Scientist: This site on adenylate cyclase mixes greasy side chains with charged ones and exposed loop backbone. How does a small helical binder cover the former while satisfying the polar groups?

The target is: MLENANAVPVFAATYKGSVPLDTGRPQADIQSDFFRSQEAAELHLRLLAIEQGFNLVVQRRYESRQQKDGKYIHKVWGATGQAGQRLD

The starting binder is: SSESSSESKEEEIRKIMEQIRIIISLLIEVLKNASKASPPEAVEEEDEEEEEEEVKKKPGEEQFDDKLIRILIKLLMKKIAELRRLLAA

Co-folded model of the target and the binder:
Amino acid sequence: MLENANAVPVFAATYKGSVPLDTGRPQADIQSDFFRSQEAAELHLRLLAIEQGFNLVVQRRYESRQQKDGKYIHKVWGATGQAGQRLD
Amino acid sequence: SSESSSESKEEEIRKIMEQIRIIISLLIEVLKNASKASPPEAVEEEDEEEEEEEVKKKPGEEQFDDKLIRILIKLLMKKIAELRRLLAA
């Protein structure tokens, strides 16, 4: 019996261990909006997974870009990953 | 032995309830972070020194917290609507 108690675990693309992805069930590529922190981008990625009915994210990567807001230049972060279902 | 459809509906309801709980927990966490900066006077003075490298919290500008809060609320409302549909059926 699998529960989403851990708020959809996220595994980075650099994670060296086995990920509990059920490759026999549907998966979806997801991409977050851009935020001022990596943590916010990852949270949005988890929310995208929840919205589509998934309970796991793997292959998470961050991407940064500079955002110009008039005179100000900020670094902003987005995240990508693959949403799917846990094996257990 | 044709009661299996009732179990499938019950499982779907349980999954949605779990998702709602998770979304609410995340919303509370994000709101706590936003409220710790709720004194607007102090935020204004402190943020000006680092305006080029840090997020400034100003009226009318979208900040990390505001955008994420809107996404969380939208998703929460969607899941509650889905739960209501399942319970009404």
């Amino acid at each position: 019996m699998l529960e989403n108690a851990n708020a959809v675990p996220v595994f980075a693309a650099t994670y060296k261990g086995s990920v509990p992805l059920d490759t026999g069930r549907p998966q979806a590529d997801i991409q977050s909006d851009f935020f001022r922190s990596q943590e916010a981008a990852e949270l949005h990625l988890r929310l995208l997974a929840i919205e589509q009915g998934f309970n796991l994210v793997v292959q998470r990567r961050y991407e940064s870009r500079q955002q110009k807001d008039g005179k100000y230049i900020h670094k902003v972060w987005g995240a990508t990953g693959q949403a799917g279902q846990r094996l257990d | 032995s044709s009661e299996s459809s009732s179990e499938s509906k019950e499982e779907e309801i349980r999954k949605i309830m779990e998702q709602i709980r998770i979304i609410i927990s995340l919303l509370i966490e994000v709101l706590k972070n936003a409220s710790k900066a709720s004194p607007p006077e102090a935020v204004e003075e402190e943020d000006e020194e680092e305006e080029e490298e840090e997020v400034k919290k100003k009226p009318g500008e979208e900040q990390f917290d505001d955008k994420l809060i809107r996404i969380l609320i939208k998703l929460l409302m969607k899941k509650i609507a889905e739960l209501r549909r399942l319970l009404a059926a």

Colleague: It begins with helices 1 and 4 against the target's F35, L43, L47 and I50. All structures and outcomes here are computed, with no experiment behind them.

Scientist: Take K56I with K79T. Binder K56 has no steady contact, while K79 in helix 4 rests on target I50 and hydrogen-bonds to its backbone. Is this variant worse at binding than the start?

Colleague: Yes, it's predicted to be worse. Neither new residue holds a contact, and the binder shifts. Threonine is probably too short to replace lysine there.

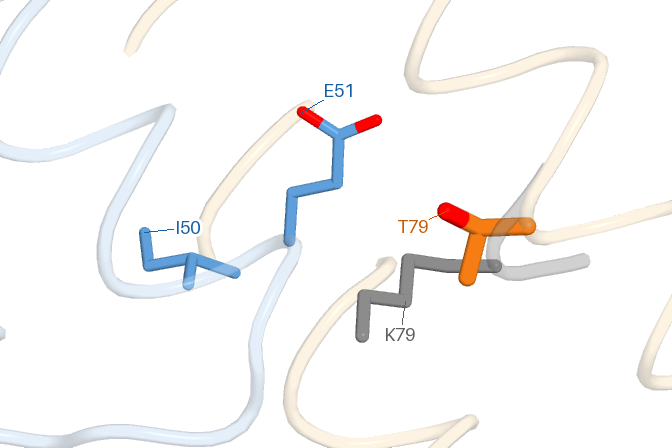
Binder K79T beside target I50 and E51, with the old side chain gray, the new one orange and target residues blue. These views use one predicted model apiece and draw its polar contacts as dashes; the description keeps to bonds found in a majority of the models.

Scientist: Next come I23V and D66P. I23 in helix 1 meets target I50, and D66 in helix 4 has no steady partner. Does binding improve over the start?

Colleague: Yes, predicted binding improves, making this the best design so far. V23 still reaches I50, and a shift brings binder D65 against target F35. P66 makes no lasting contact but may stiffen the start of its helix. Either substitution could be responsible.

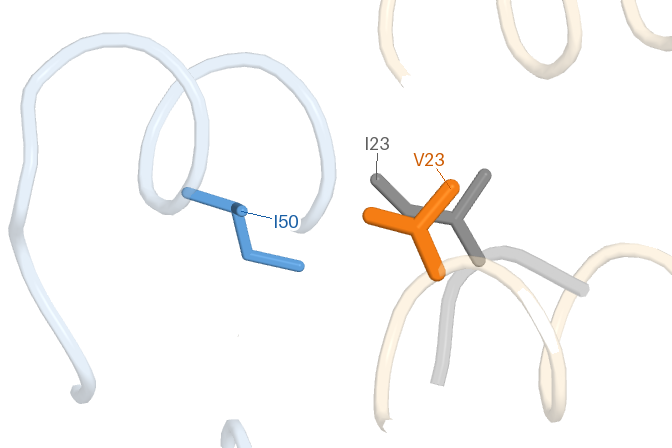
Binder I23V beside target I50.

Scientist: Now add S25G and L68I. S25 in helix 1 has no regular contact, and L68 in helix 4 touches target F35, A40 and L43. Does this at least match the best design so far?

Colleague: It's predicted to surpass it, so both carry forward. I68 contacts target F35, L43 and H44, while G25 grazes N4. The binder resettles, with L26 reaching target N4 and A5 and E29 hydrogen-bonding to N4's backbone. That added grip may explain the gain.

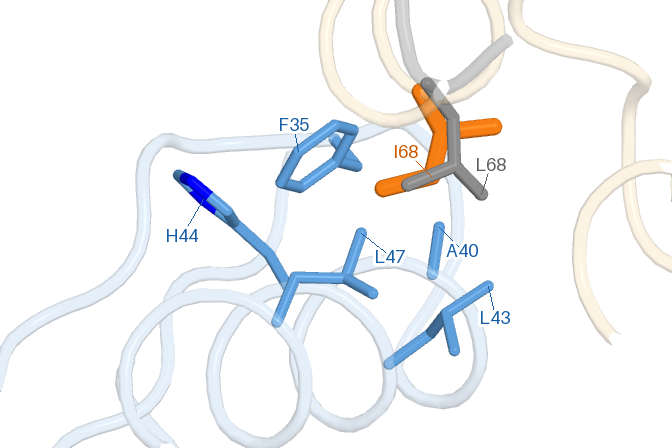
Binder L68I among target F35, A40, L43, H44 and L47.

Scientist: Rate V23Y with K67M for affinity. V23 touches target I50, and K67 in helix 4 lies on target F35 and hydrogen-bonds to F34's backbone.

Colleague: Strongly negative, by prediction, with no reliable placement of the binder. Tyrosine may be too bulky, and methionine cannot donate lysine's hydrogen bond.

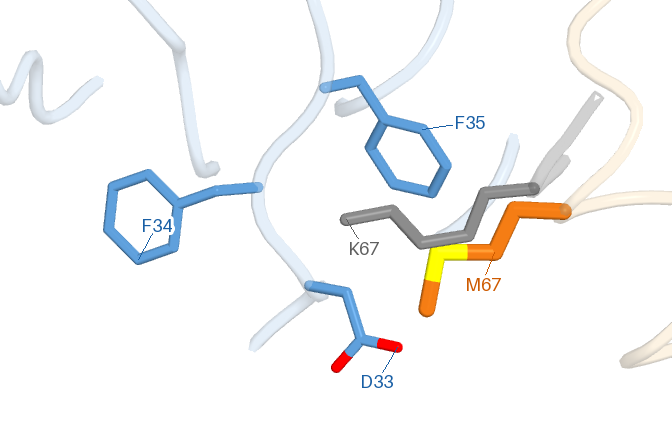
Binder K67M near target D33, F34 and F35.

Scientist: Binder I22 touches target A7, and K78 forms a salt bridge with target E51. Do I22L and K78R weaken binding?

Colleague: Yes, in the model. R78 keeps the bridge and L22 adds target I50, but the binder shifts and L26 and E29 lose their hold around target N4. That loss probably outweighs the new contact.

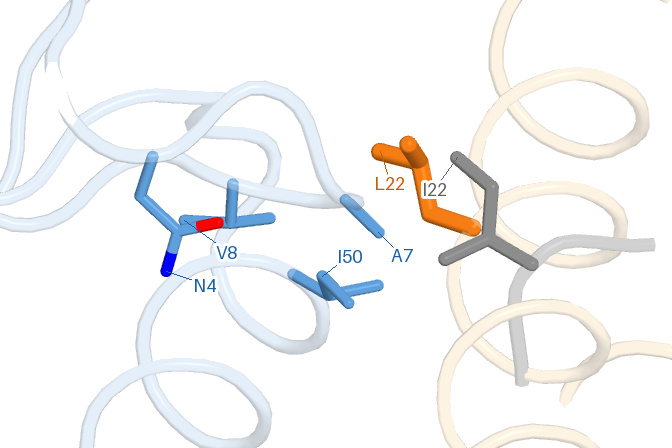
Binder I22L near target N4, A7, V8 and I50.

Scientist: L26 nestles against target N4, A5 and L43, and the binder's loop residue D65 against F35. Is L26I with D65H worse than the best design so far?

Colleague: Yes, predicted to be far worse, with no dependable binding position. Isoleucine's earlier branching may fit poorly, or the loop may need aspartate.

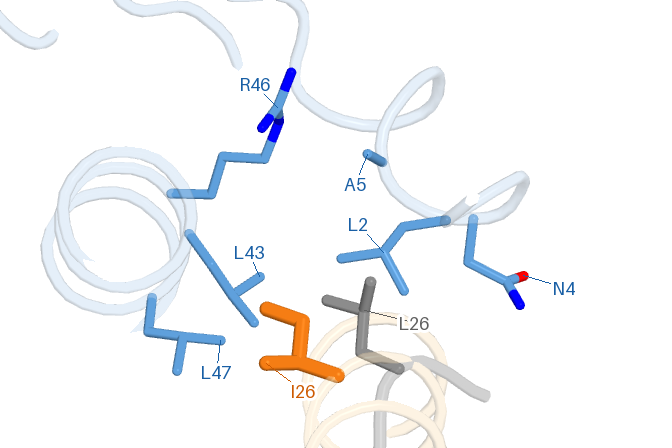
Binder L26I overlaid on the earlier design's pose, near target L2, N4, A5 and L43.

Scientist: In the binder's loop, E61 has no steady partner and E62 brushes target M1, S37 and E39. Do E61N and E62K improve binding?

Colleague: No, predicted binding is on a par, so neither is kept. N61 stays free and K62 only grazes target S37. Such peripheral positions seem to tolerate a change of charge.

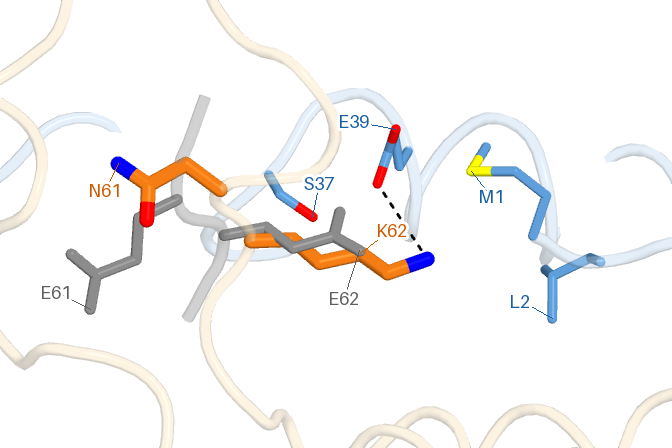
Binder E62K and E61N with target M1, L2, S37 and E39.

Scientist: V23 meets target I50, and I68 meets F35, L43 and H44. Does V23A with I68F match the best design so far?

Colleague: No, it's predicted to fall far short. The binder sits differently, and neither new residue keeps a contact. Alanine may be too small to reach, or phenylalanine too large to fit.

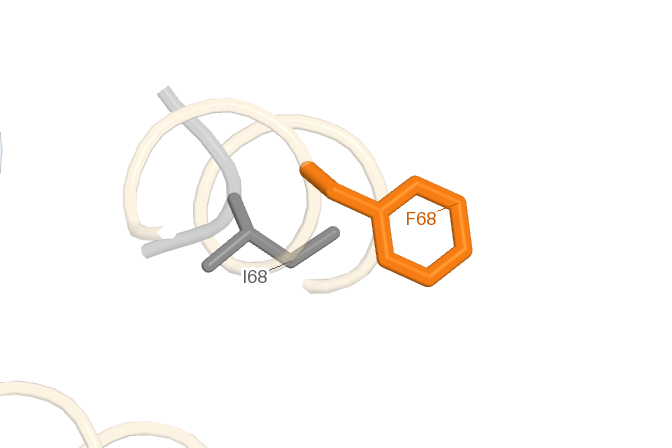
Binder I68F, with the old binder overlaid on the new pose and no target residue near enough to draw.

Scientist: Rate L26A with E48L. L26 touches target N4, A5 and L43, while E48 in helix 3 has no steady contact.

Colleague: Negative, the predictions say. A26 only skims target L43, binder E29 loses its hydrogen bonds to N4, and L48 finds no partner. Leucine's bulk at 26 probably steadies this end of the interface.

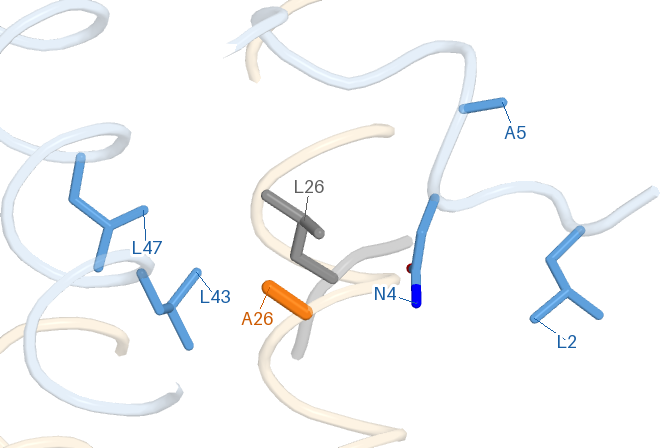
Binder L26A near target L2, N4, A5, L43 and L47.

Scientist: N33 in helix 1 lies against target M1, and loop residue Q63 grazes target R36. Do N33L and Q63R weaken binding?

Colleague: No, they're predicted to strengthen it, giving a new best design so far. R63 forms a salt bridge with target E39 and a backbone hydrogen bond to S37, whereas L33 only brushes M1 and L2. Charge pairing is the likelier cause, though the pair isn't separated.

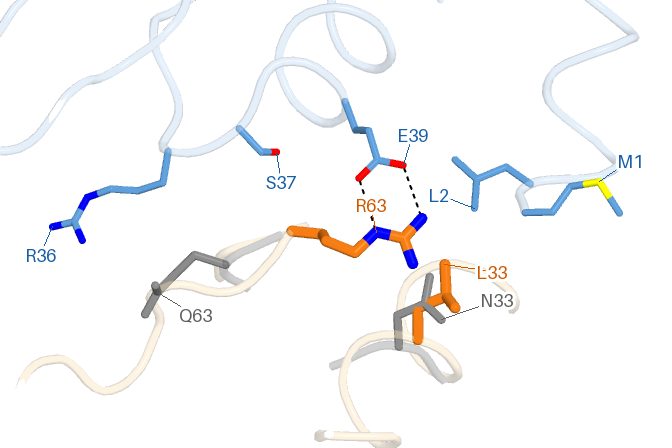
Binder Q63R and N33L with target M1, L2, R36, S37 and E39.

Scientist: E62 now grazes target R36, and I71 in helix 4 touches F35 and H44. Is E62Q with I71L worse?

Colleague: No, they're comparable in the model, and the best design so far stays. Q62 has no steady contact, and L71 keeps both partners, suggesting that either hydrophobic shape suits these rings.

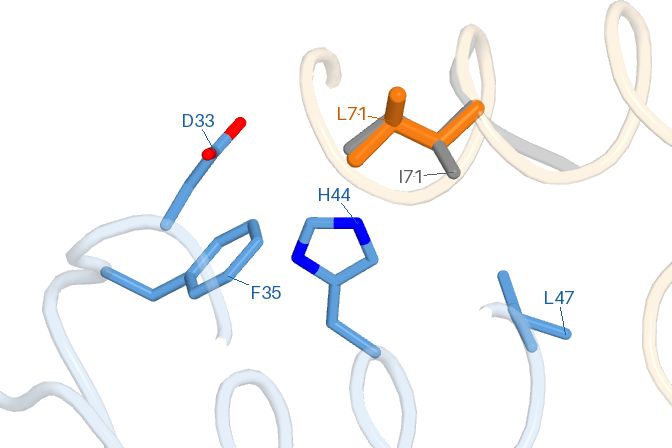
Binder I71L near target D33, F35, H44 and L47.

Scientist: E29 now lies along target L2, E3 and N4, hydrogen-bonding to the E3 and N4 backbone and N4's side chain. E61 has a salt bridge to target R36. Do E29G and E61N improve binding?

Colleague: No, predicted binding declines. G29 merely grazes target L2, and N61 loses the bridge. E61N seemed harmless earlier, but that bridge was absent then, so both losses may count.

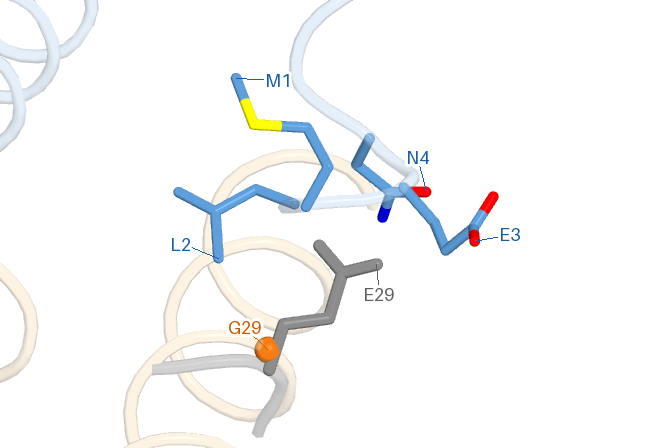
Binder E29G beside target M1, L2, E3 and N4.

Scientist: R63 engages target S37 and E39, while K79 touches I50 and E51 and bonds to I50's backbone. Does R63Y with K79F clear the bar of the best design so far?

Colleague: No, it's expected to fall short. Y63 holds no contact, and F79 touches target I50 without the hydrogen bond. Aromatic rings apparently cannot replace these long, positive side chains.

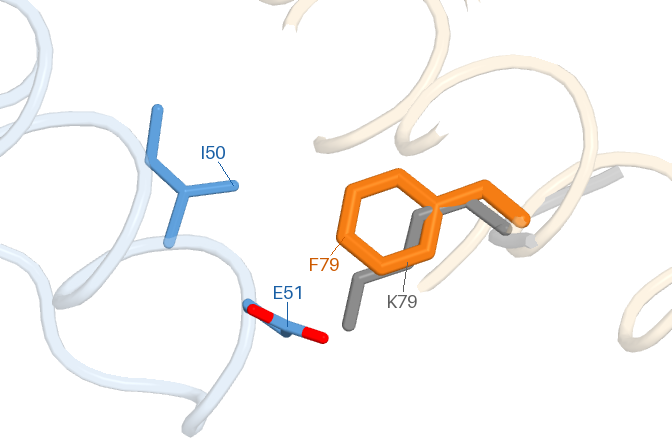
Binder K79F beside target I50 and E51.

Scientist: Rate E29N with L72V. E29 holds the target's L2 to N4 stretch, and L72 in helix 4 touches target L47.

Colleague: Strongly negative, as modelled. N29 keeps only target L2, probably too short for glutamate's hydrogen bonds. V72 still meets L47, but binder K79 loses I50, so the smaller valine may also unsettle helix 4.

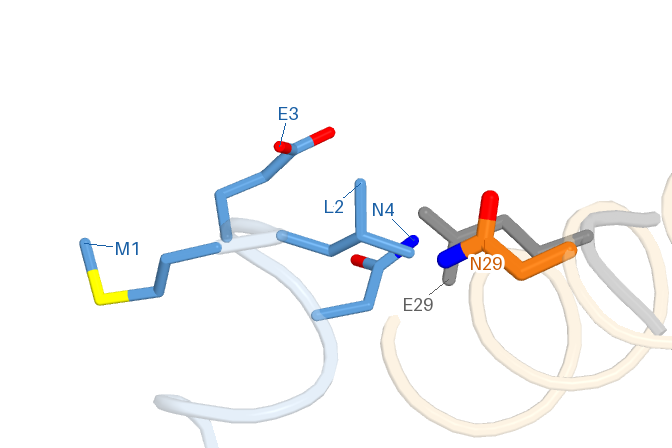
Binder E29N beside target M1, L2, E3 and N4.

Scientist: L26 contacts target L2, N4, A5 and L43, and E62 brushes R36. Do L26S and E62Q weaken binding?

Colleague: Yes, greatly, by prediction. Q62 rests on target R36, but S26 retains only L43, and binder E29 loses its bonds to the target backbone. Since E62Q appeared tolerated before, the small, polar serine is the likelier cause.

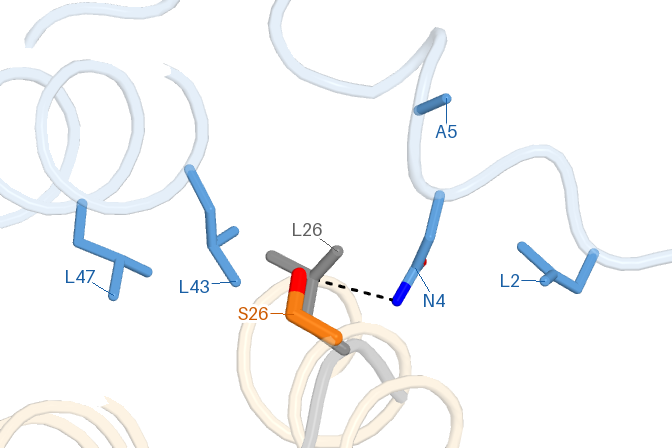
Binder L26S near target L2, N4, A5, L43 and L47.

Scientist: In the binder's loop, G60 grazes target R36, and D65 grazes F35 and R36. Is G60A with D65L worse?

Colleague: Yes, far worse in the prediction, with no trustworthy docking position. Those light contacts don't explain it. Glycine and aspartate may instead shape the loop.

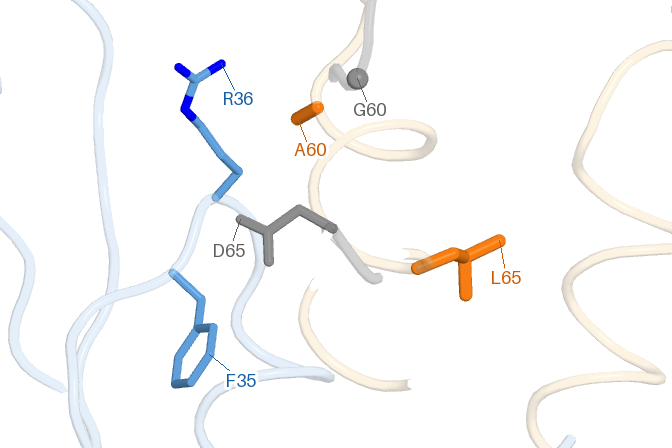
Binder G60A and D65L overlaid on the earlier design's pose, with target F35 and R36.

Scientist: Which design is best overall?

Colleague: The one carrying I23V, D66P, S25G, L68I, N33L and Q63R, predicted to bind far better than the start, with a confidently modelled interface.

Its sequence is: SSESSSESKEEEIRKIMEQIRIVIGLLIEVLKLASKASPPEAVEEEDEEEEEEEVKKKPGEERFDPKIIRILIKLLMKKIAELRRLLAA

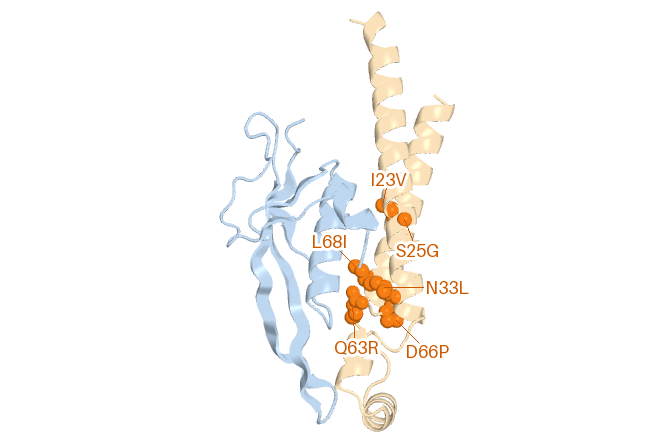
The final complex, with the target pale blue, the binder pale orange and side chains that differ from the start as orange spheres.

Scientist: So what does this target want?

Colleague: The predictions favor medium-sized aliphatic side chains at binder I22, V23, I68, I71, L72 and L75, covering target A7, F35, L43, H44, L47 and I50, with F64 alongside. They favor leucine at 26 and glutamate at 29 against the target's N-terminal stretch. Around the edge, binder E61, R63 and K78 pair with target R36, E39 and E51, while K67 and K79 bond to the target backbone.

They disfavor shortening 26 or 29, aromatics or alanine like those tried at 23 and 68, removing the positive charges at 63, 67 and 79, and replacing D65. Because substitutions came in pairs, each preference remains an inference.